Mutating an antibody Fv against a bromodomain-containing protein

The target, a bromodomain-containing protein: MPTLEALYRQDPESLPFRQPVDPMLLGIPDYFDIVKKPMDLSTIKRKLDTGQYQEPWQYVEDIWVMFNNAWIYNRKTSRVYKYCSKLAEVFELEIDPVMVSLGYCCGRKVRLKGREGGEMEGC

The starting Fv: VH: QVQLVQSGAEVKKPGASVKVSCKGSGYDDDFSGNHWVRQAPGQRLEWIGEINPFRDDIKYNQKFKGRVTLTVDISASTAYMELSSLRSEDTAVYYCARYDIDIYQKIWGQGTLVTVSS VL: DVVMTQSPLSLPVTPGEPASISCRSSQSLEGGKGKYYLNWYLQKPGQSPQLLIYGASKRLSGVPDRFSGSGSGTDFTLKISRVEAEDVGVYYCMQYRSGTRTFGQGTKVEIK

The two are predicted to dock like this:
């Protein structure tokens, strides 16, 4: 999936997101109090590789879960928060062309526009 | 490296301050914090605080609130702990520690003896 | 504040025999279902502490498999299946579930 590769190529911004957060190892014990659906790039890649996404919007949803987890947990001044925001910018730029090529409009907020046949509708 | 390098032993008078350095390779984006722990002679380990420059996060043991300052110089790969208004009960070996993602181990400094005597 | 209590405080052992150290906290150390924020450290004579077990039961890379951690809630145990001479020193549990970190008193393990 080109959008996933685009995120992985971001160095250093993707580094905190390449593996599941391990709160016991990292010493952040409130993490699971705040983050209810952990998500990371390696988990998304595994789900892609094993066919666990039935629809492209499910992949987009997991990407946004990962971003939202980081924005909710980390302070706005932190590097992790800023790295997350950079990844979100890259993803938004990359995802619209891919979703259009697959026959979809508007994938970033997992909301599809109602007009059909139009390539740019709702995006 | 398997060990962080701390500054040498210090002798201080009550009321003074001490700043202990802790140098390692790579305070890069590994998510783990730098921890400071002390051990007075014959006593248990005591946590002083944690600083994580990656998460922009600092935590202190309330026992030391107002007397301890933790900082990191990322470009020098060095963490610092400064303890002010020293008392004789601050005599201890001071350790720094962090997790090293490259070797998957918790690494510690060798300890810095700080002696506070009149 | 979370109080950590270890027992025994002194544990003379014979090489080759098992050893067990108990650690109890005044508050639950659970931070997510089945996730416990307790570490075990060994401080060998004249050395810096070293982490053995994190998350109550997870061995750090390079730690021999004769060390195992278990427990839940407020009660935790470190076991050494066959004590070796190099295992002597003071063992500490430490909680990190709260915003602070608190060590137990330590358990001195020494050869009889």
């Amino acid at each position: 999936m080109p959008t996933l590769e685009a995120l992985y190529r971001q160095d250093p911004e993707s580094l905190p997101f390449r593996q599941p957060v391990d709160p016991m190892l990292l010493g952040i014990p409130d993490y699971f109090d705040i983050v209810k659906k952990p998500m990371d790039l390696s988990t998304i890649k595994r789900k892609l590789d094993t066919g666990q996404y039935q629809e492209p919007w499910q992949y987009v949803e997991d990407i946004w879960v990962m971003f939202n987890n980081a924005w909710i947990y980390n302070r706005k001044t932190s590097r992790v928060y800023k790295y997350c925001s950079k990844l979100a910018e890259v993803f938004e730029l990359e995802i619209d062309p891919v979703m259009v090529s697959l026959g979809y409009c508007c994938g970033r907020k997992v909301r599809l526009k109602g007009r059909e046949g139009g390539e740019m509708e709702g995006c | 490296q398997v060990q962080l390098v701390q500054s040498g032993a210090e002798v201080k008078k009550p009321g003074a301050s001490v700043k202990v350095s802790c140098k390692g390779s790579g305070y890069d984006d590994d998510f783990s914090g730098n921890h400071w722990v002390r051990q007075a002679p014959g006593q248990r380990l005591e946590w002083i605080g944690e600083i994580n420059p990656f998460r922009d996060d600092i935590k202190y043991n309330q026992k030391f609130k107002g007397r301890v300052t933790l900082t990191v110089d990322i470009s020098a790969s060095t963490a610092y702990m400064e303890l002010s208004s020293l008392r004789s009960e601050d005599t201890a070996v001071y350790y720094c520690a962090r997790y090293d993602i490259d070797i998957y181990q918790k690494i510690w400094g060798q300890g810095t003896l700080v002696t506070v005597s009149s | 504040d979370v109080v950590m209590t270890q027992s025994p405080l002194s544990l003379p052992v014979t090489p080759g025999e098992p050893a067990s150290i108990s650690c109890r906290s005044s508050q639950s150390l659970e931070g997510g279902k089945g996730k416990y924020y307790l570490n075990w450290y060994l401080q060998k004579p004249g050395q810096s502490p070293q982490l053995l077990i994190y998350g109550a039961s997870k061995r750090l890379s390079g730690v021999p498999d004769r060390f195992s951690g278990s427990g839940s809630g407020t009660d935790f145990t470190l076991k050494i299946s066959r004590v070796e001479a190099e295992d002597v020193g003071v063992y500490y549990c430490m909680q990190y579930r709260s915003g602070t970190r608190t060590f137990g008193q330590g358990t001195k393990v020494e050869i009889k």

The site has two main parts. Target residues 22 to 33 offer a hydrophobic run, including Pro23, Met24, Leu25, Leu26 and Pro29, flanked by aspartates. A more polar stretch runs from Asn74 to Arg79, near Val80, Tyr83 and Pro16. VL faces the first part, and VH reaches both.

Binder residues carry the prefix VH or VL and are numbered sequentially along each chain; unprefixed residues are the target's. All structures and binding outcomes here are computed, not measured. Each variant is compared with the baseline, the best design so far.

1. VL Gly55, in CDR-L2, only grazes Met24. Should we expect VL p.Gly55Leu to leave binding intact, or change it? Prediction: change it, greatly for the worse. The variant cannot be placed on the target with confidence, so we have no new contacts to read. Perhaps leucine finds no room, or the loop needs glycine's backbone freedom. Glycine stays.

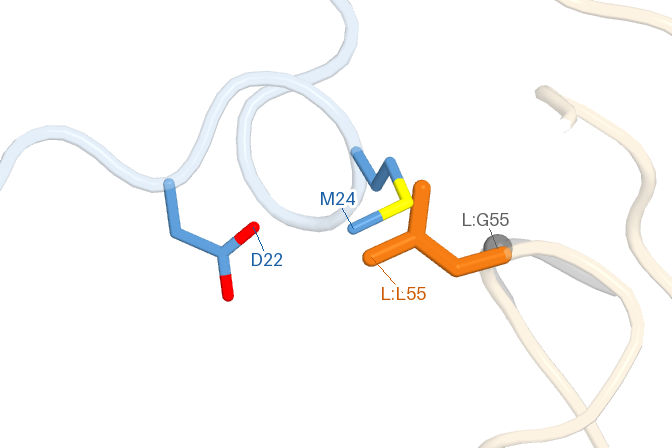
VL p.Gly55Leu near Asp22 and Met24, with the old side chain gray, the new one orange and target residues blue, as in every close-up. Throughout, dashed lines are the polar contacts of just the one model drawn; some don't hold up in repeat predictions, and the text doesn't count them.

2. VH Phe54, in CDR-H2, rests against Pro16, Arg79, Val80 and Tyr83, and shares a backbone-to-backbone hydrogen bond with Arg79. In which direction, if any, does VH p.Phe54Leu change binding? Prediction: no real change. Leucine keeps the hydrogen bond and the packing with Arg79 and Val80, which suggests that the ring's further reach is dispensable. The baseline stands.

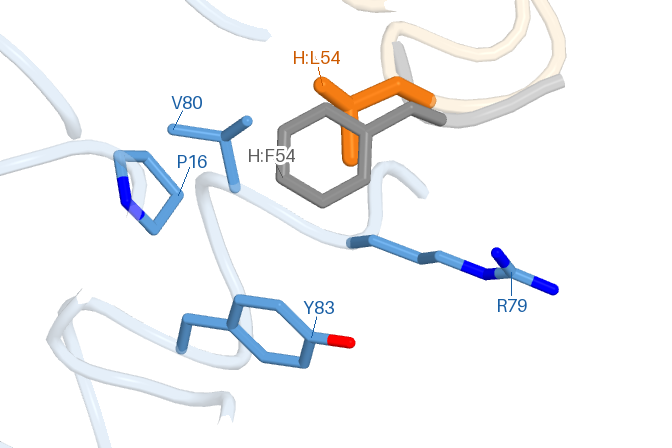
VH p.Phe54Leu among Pro16, Arg79, Val80 and Tyr83.

3. VL Arg97, in CDR-L3, forms a salt bridge with Asp33. Would VL p.Arg97Asn make a stronger or a weaker candidate? Prediction: weaker, it seems. Asparagine merely brushes Pro29, and elsewhere VH Asp56 loses its contact with Ser78. A short, neutral side chain cannot replace the charge pair, which probably explains the decline. We keep arginine.

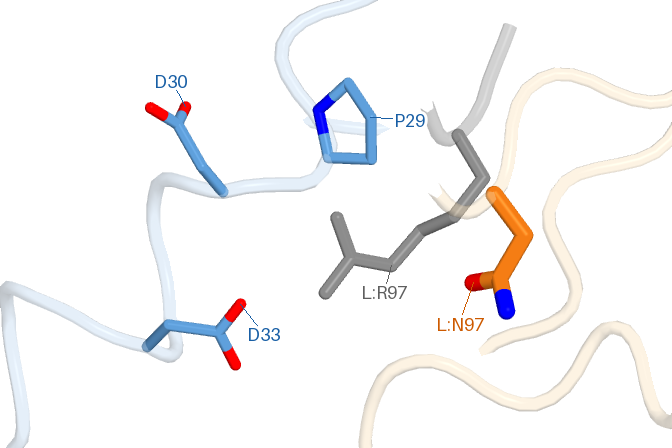
VL p.Arg97Asn with Pro29, Asp30 and Asp33.

4. VH Phe31, in CDR-H1, lies against Pro16 and Leu26. With VH p.Phe31Glu, would the binder hold on more firmly? Prediction: no, about as firmly as before. Glutamate touches the same residues, presumably through the carbon stem of its side chain, so an aromatic ring seems optional. The mutation is not carried forward.

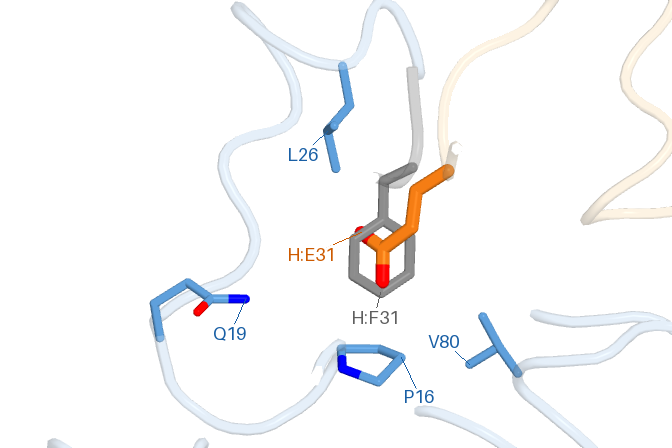
VH p.Phe31Glu beside Pro16, Gln19, Leu26 and Val80.

5. VH Ser32 has only a glancing contact with Leu26. Which way does affinity move with VH p.Ser32Ile? Prediction: it stays about where it is. Isoleucine finds no lasting partner, yet the binder repositions. VH Asn52 gains a hydrogen bond to Tyr73, and VH Phe54 meets Ile28 and Tyr73. Meanwhile, VH Asp56 gives up its bond to Arg75 and its packing with Ser78, and the VL Arg97 salt bridge breaks. Gains and losses may cancel, and serine remains.

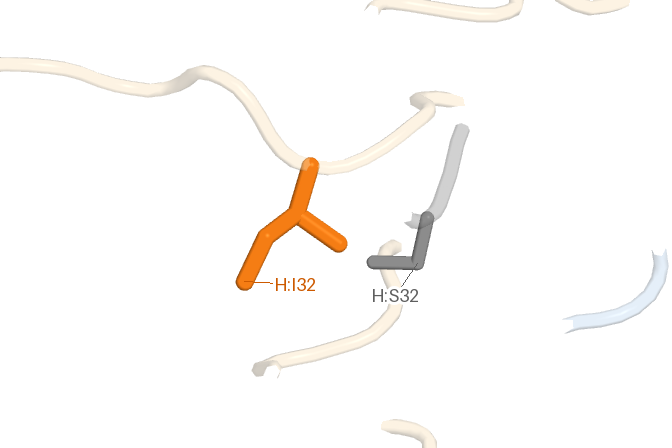
VH p.Ser32Ile, with no target residue near enough to draw.

6. VH Arg55, in CDR-H2, leans on Ile28. Might VH p.Arg55Thr bind more poorly? Prediction: yes, far poorer binding is expected. No reliable arrangement of the complex emerges. The Ile28 contact alone hardly explains so large a loss; arginine's length or charge may also help organize this aspartate-rich loop. Arginine is retained.

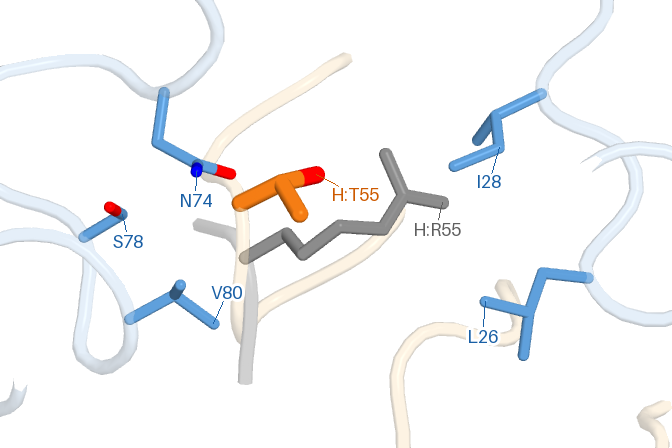
VH p.Arg55Thr with Leu26, Ile28, Asn74, Ser78 and Val80.

7. VH Asp56 makes a backbone hydrogen bond to Arg75, hydrogen-bonds to Thr77 and sits against Ser78. Does VH p.Asp56Glu leave binding intact, or alter it? Prediction: it alters it, for the worse. Glutamate simply rests on Arg75, the binder shifts, and VH Phe54 leaves Val80. Since the charge is unchanged, the extra methylene probably spoils a close hydrogen-bonding fit. Aspartate stays.

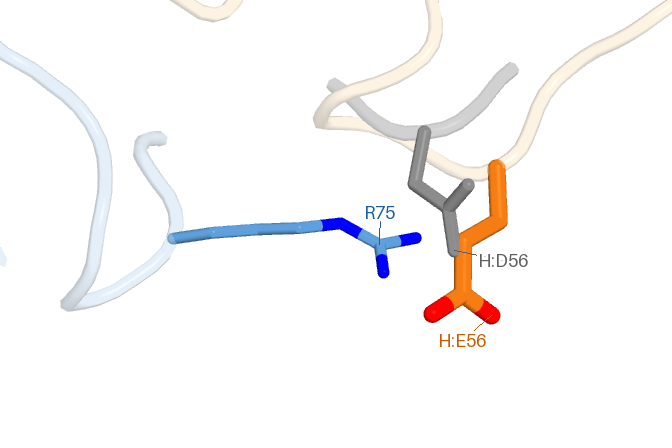
VH p.Asp56Glu next to Arg75.

8. VH Asp29, in CDR-H1, pairs with Arg79 in a salt bridge. Does binding go up or down with VH p.Asp29Ile? Prediction: there is no clear move either way. Isoleucine loses the bridge but settles against Leu15, so hydrophobic contact may make up for the charge pair. The baseline is unchanged.

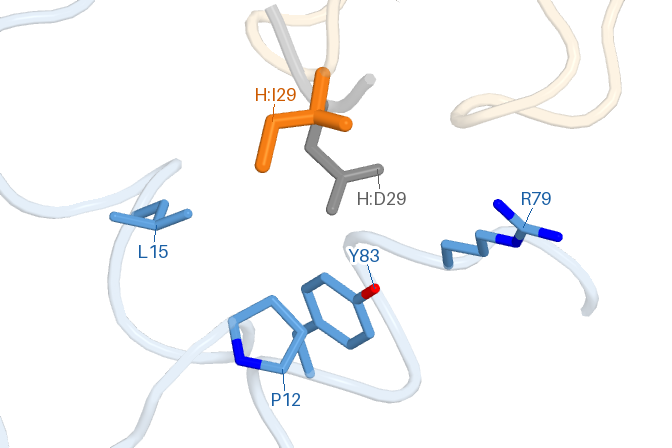
VH p.Asp29Ile among Pro12, Leu15, Arg79 and Tyr83.

9. Return to VH Phe31, against Pro16 and Leu26. Is VH p.Phe31Tyr a stronger or a weaker candidate? Prediction: neither; it seems equivalent. Tyrosine keeps Leu26 and exchanges Pro16 for Val21, Ile28 and Val80. Taken with the glutamate variant, this suggests a permissive position where wider contact need not help. We stay with phenylalanine.

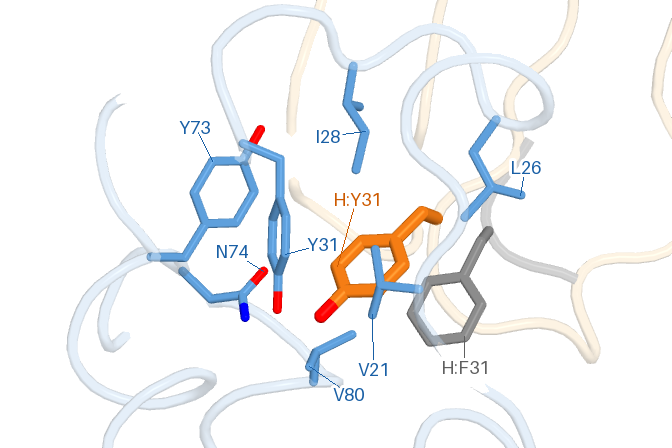
VH p.Phe31Tyr with the target's Val21, Leu26, Ile28, Tyr73, Asn74 and Val80.

10. VL Tyr37, in CDR-L1, nestles against Pro23, Met24 and Pro29. Would VL p.Tyr37Phe hold the target more firmly? Prediction: yes, more firmly. The ring keeps the same partners. VL Lys58 trades its Met24 contact for a salt bridge with Asp22, while VH Phe54 loses its packing with Val80 and VH Asp56 with Ser78. This nonpolar patch plausibly prefers a ring with no hydroxyl to bury, though the rearrangement may contribute. This variant becomes the baseline.

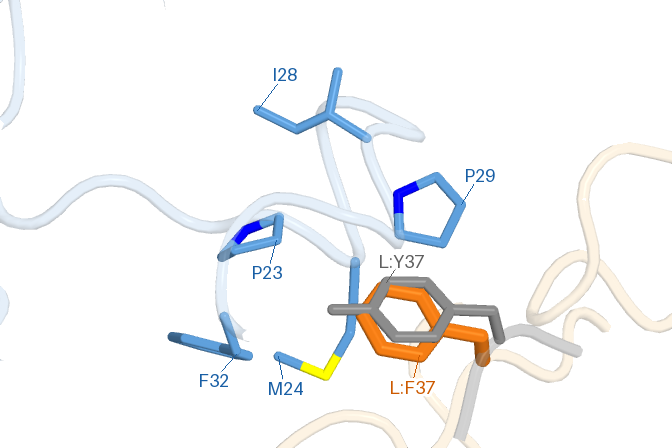
VL p.Tyr37Phe among Pro23, Met24, Ile28, Pro29 and Phe32.

11. VH Asp102, in CDR-H3, has no persistent contact with the target. Where does affinity go with VH p.Asp102Gln? Prediction: essentially nowhere. Glutamine is just as unengaged, so the charge here probably matters little to the interface. The mutation is set aside.

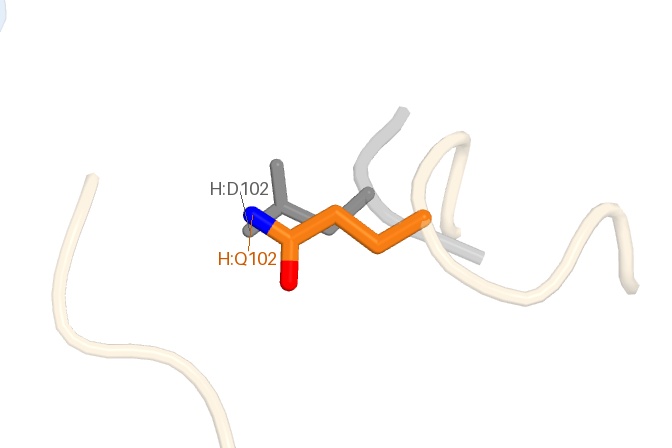
VH p.Asp102Gln, with no target residue within drawing range.

12. VH Asp28, in CDR-H1, just skims Arg79. Might we expect poorer binding from VH p.Asp28Glu? Prediction: no, binding should be similar. A backbone hydrogen bond to Arg79 appears but brings no evident benefit, perhaps because it only replaces a bond to water. The baseline keeps aspartate.

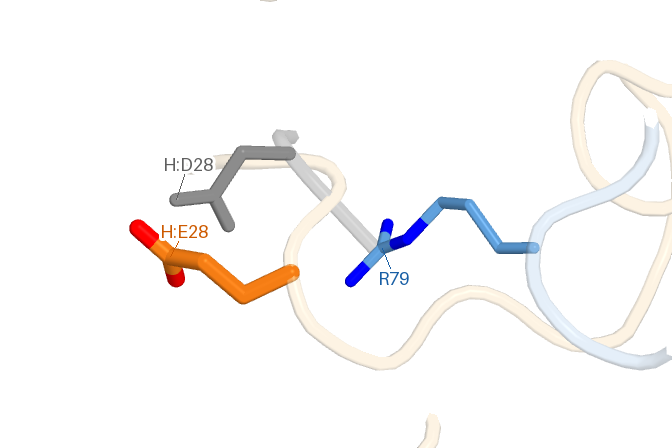
VH p.Asp28Glu beside Arg79.

13. In the present baseline, VH Phe54 makes only faint contact with Arg75 and Ser78. Should VH p.Phe54Tyr change binding, or leave it intact? Prediction: leave it intact. Tyrosine does no more than graze Arg75, and its hydroxyl apparently finds nothing useful to do. Phenylalanine remains.

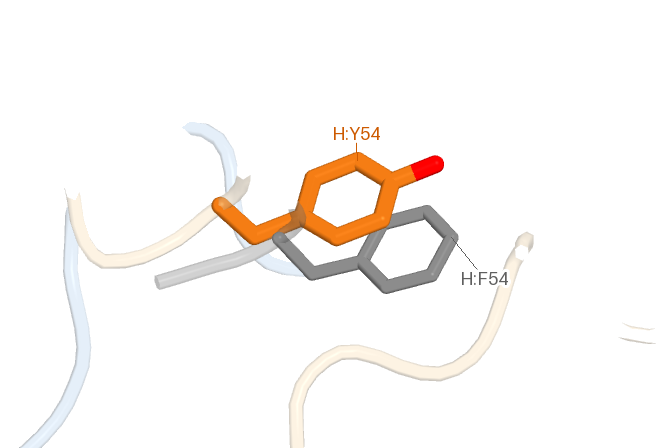
VH p.Phe54Tyr, with no target residue close enough to show.

14. VL Tyr36, in CDR-L1, scarcely reaches Met24. What is the direction of any change with VL p.Tyr36Asn? Prediction: upward; binding improves. Asparagine also scarcely reaches Met24, so local contacts do not explain the gain. Elsewhere, VH Phe54 recovers its backbone bond with Arg79 and its packing with Val80 and Tyr83. In exchange, VH Phe31 leaves Val80, VH Arg55 loses a backbone hydrogen bond to Arg75, and the bridge from VL Lys58 to Asp22 opens. The smaller residue may let the Fv seat itself better. The mutation joins VL p.Tyr37Phe in the baseline.

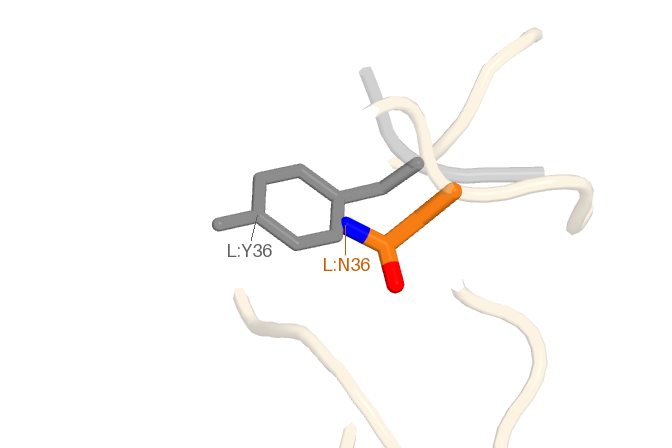
VL p.Tyr36Asn, with target residues too distant to draw.

15. VL Tyr96, in CDR-L3, hydrogen-bonds to the Met24 backbone and presses against Met24 and Gly27. Would VL p.Tyr96Asn be a stronger or a weaker candidate? Prediction: weaker, it seems. Asparagine keeps the hydrogen bond and the Gly27 contact, but not the packing with Met24. The binder moves, bringing VH Asp29 into a salt bridge with Arg79, VH Phe31 onto Val80 and VL Tyr54 onto Asp22. However, VH Phe54 leaves Tyr83, and VL Gly32 and VL Arg97 lose their bonds to Asp33. The ring's bulk probably helps hold VL in place, and tyrosine stays.

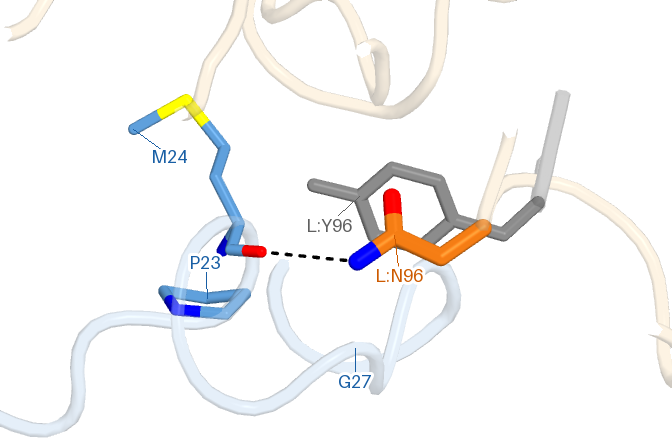
VL p.Tyr96Asn with Pro23, Met24 and Gly27.

The best design is VL p.Tyr36Asn + p.Tyr37Phe. It is predicted to bind far better than the starting Fv, with moderate confidence in the modelled interface.

Its sequence: VH: QVQLVQSGAEVKKPGASVKVSCKGSGYDDDFSGNHWVRQAPGQRLEWIGEINPFRDDIKYNQKFKGRVTLTVDISASTAYMELSSLRSEDTAVYYCARYDIDIYQKIWGQGTLVTVSS VL: DVVMTQSPLSLPVTPGEPASISCRSSQSLEGGKGKNFLNWYLQKPGQSPQLLIYGASKRLSGVPDRFSGSGSGTDFTLKISRVEAEDVGVYYCMQYRSGTRTFGQGTKVEIK

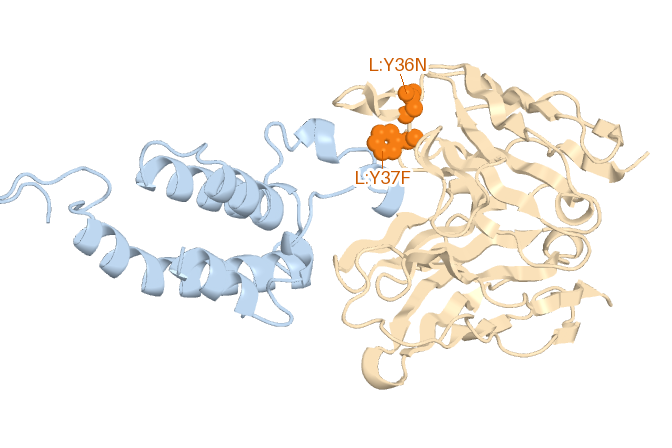
The final complex, with the target pale blue, the binder pale orange and the side chains of VL p.Tyr36Asn + p.Tyr37Phe as orange spheres.

So what does this target want? Around Pro23, Met24 and Pro29, the predictions favor aromatic packing: phenylalanine over tyrosine at VL 37, and the full ring of VL Tyr96. Alongside, at VL 36, they prefer the smaller asparagine to tyrosine. They also favor a long, positive side chain at VL 97 to meet Asp33, a short acid at VH 56 to fit Arg75 and Thr77, and arginine at VH 55.

VH 31 and VH 54 supply packing but accept every replacement tried, and VH 28, 29, 32 and 102 each tolerate the one mutation made there. The changes to avoid, on these predictions, are adding bulk at VL Gly55 and shortening VH Arg55, above all, followed by lengthening VH Asp56, removing the charge of VL Arg97 and giving up the ring of VL Tyr96.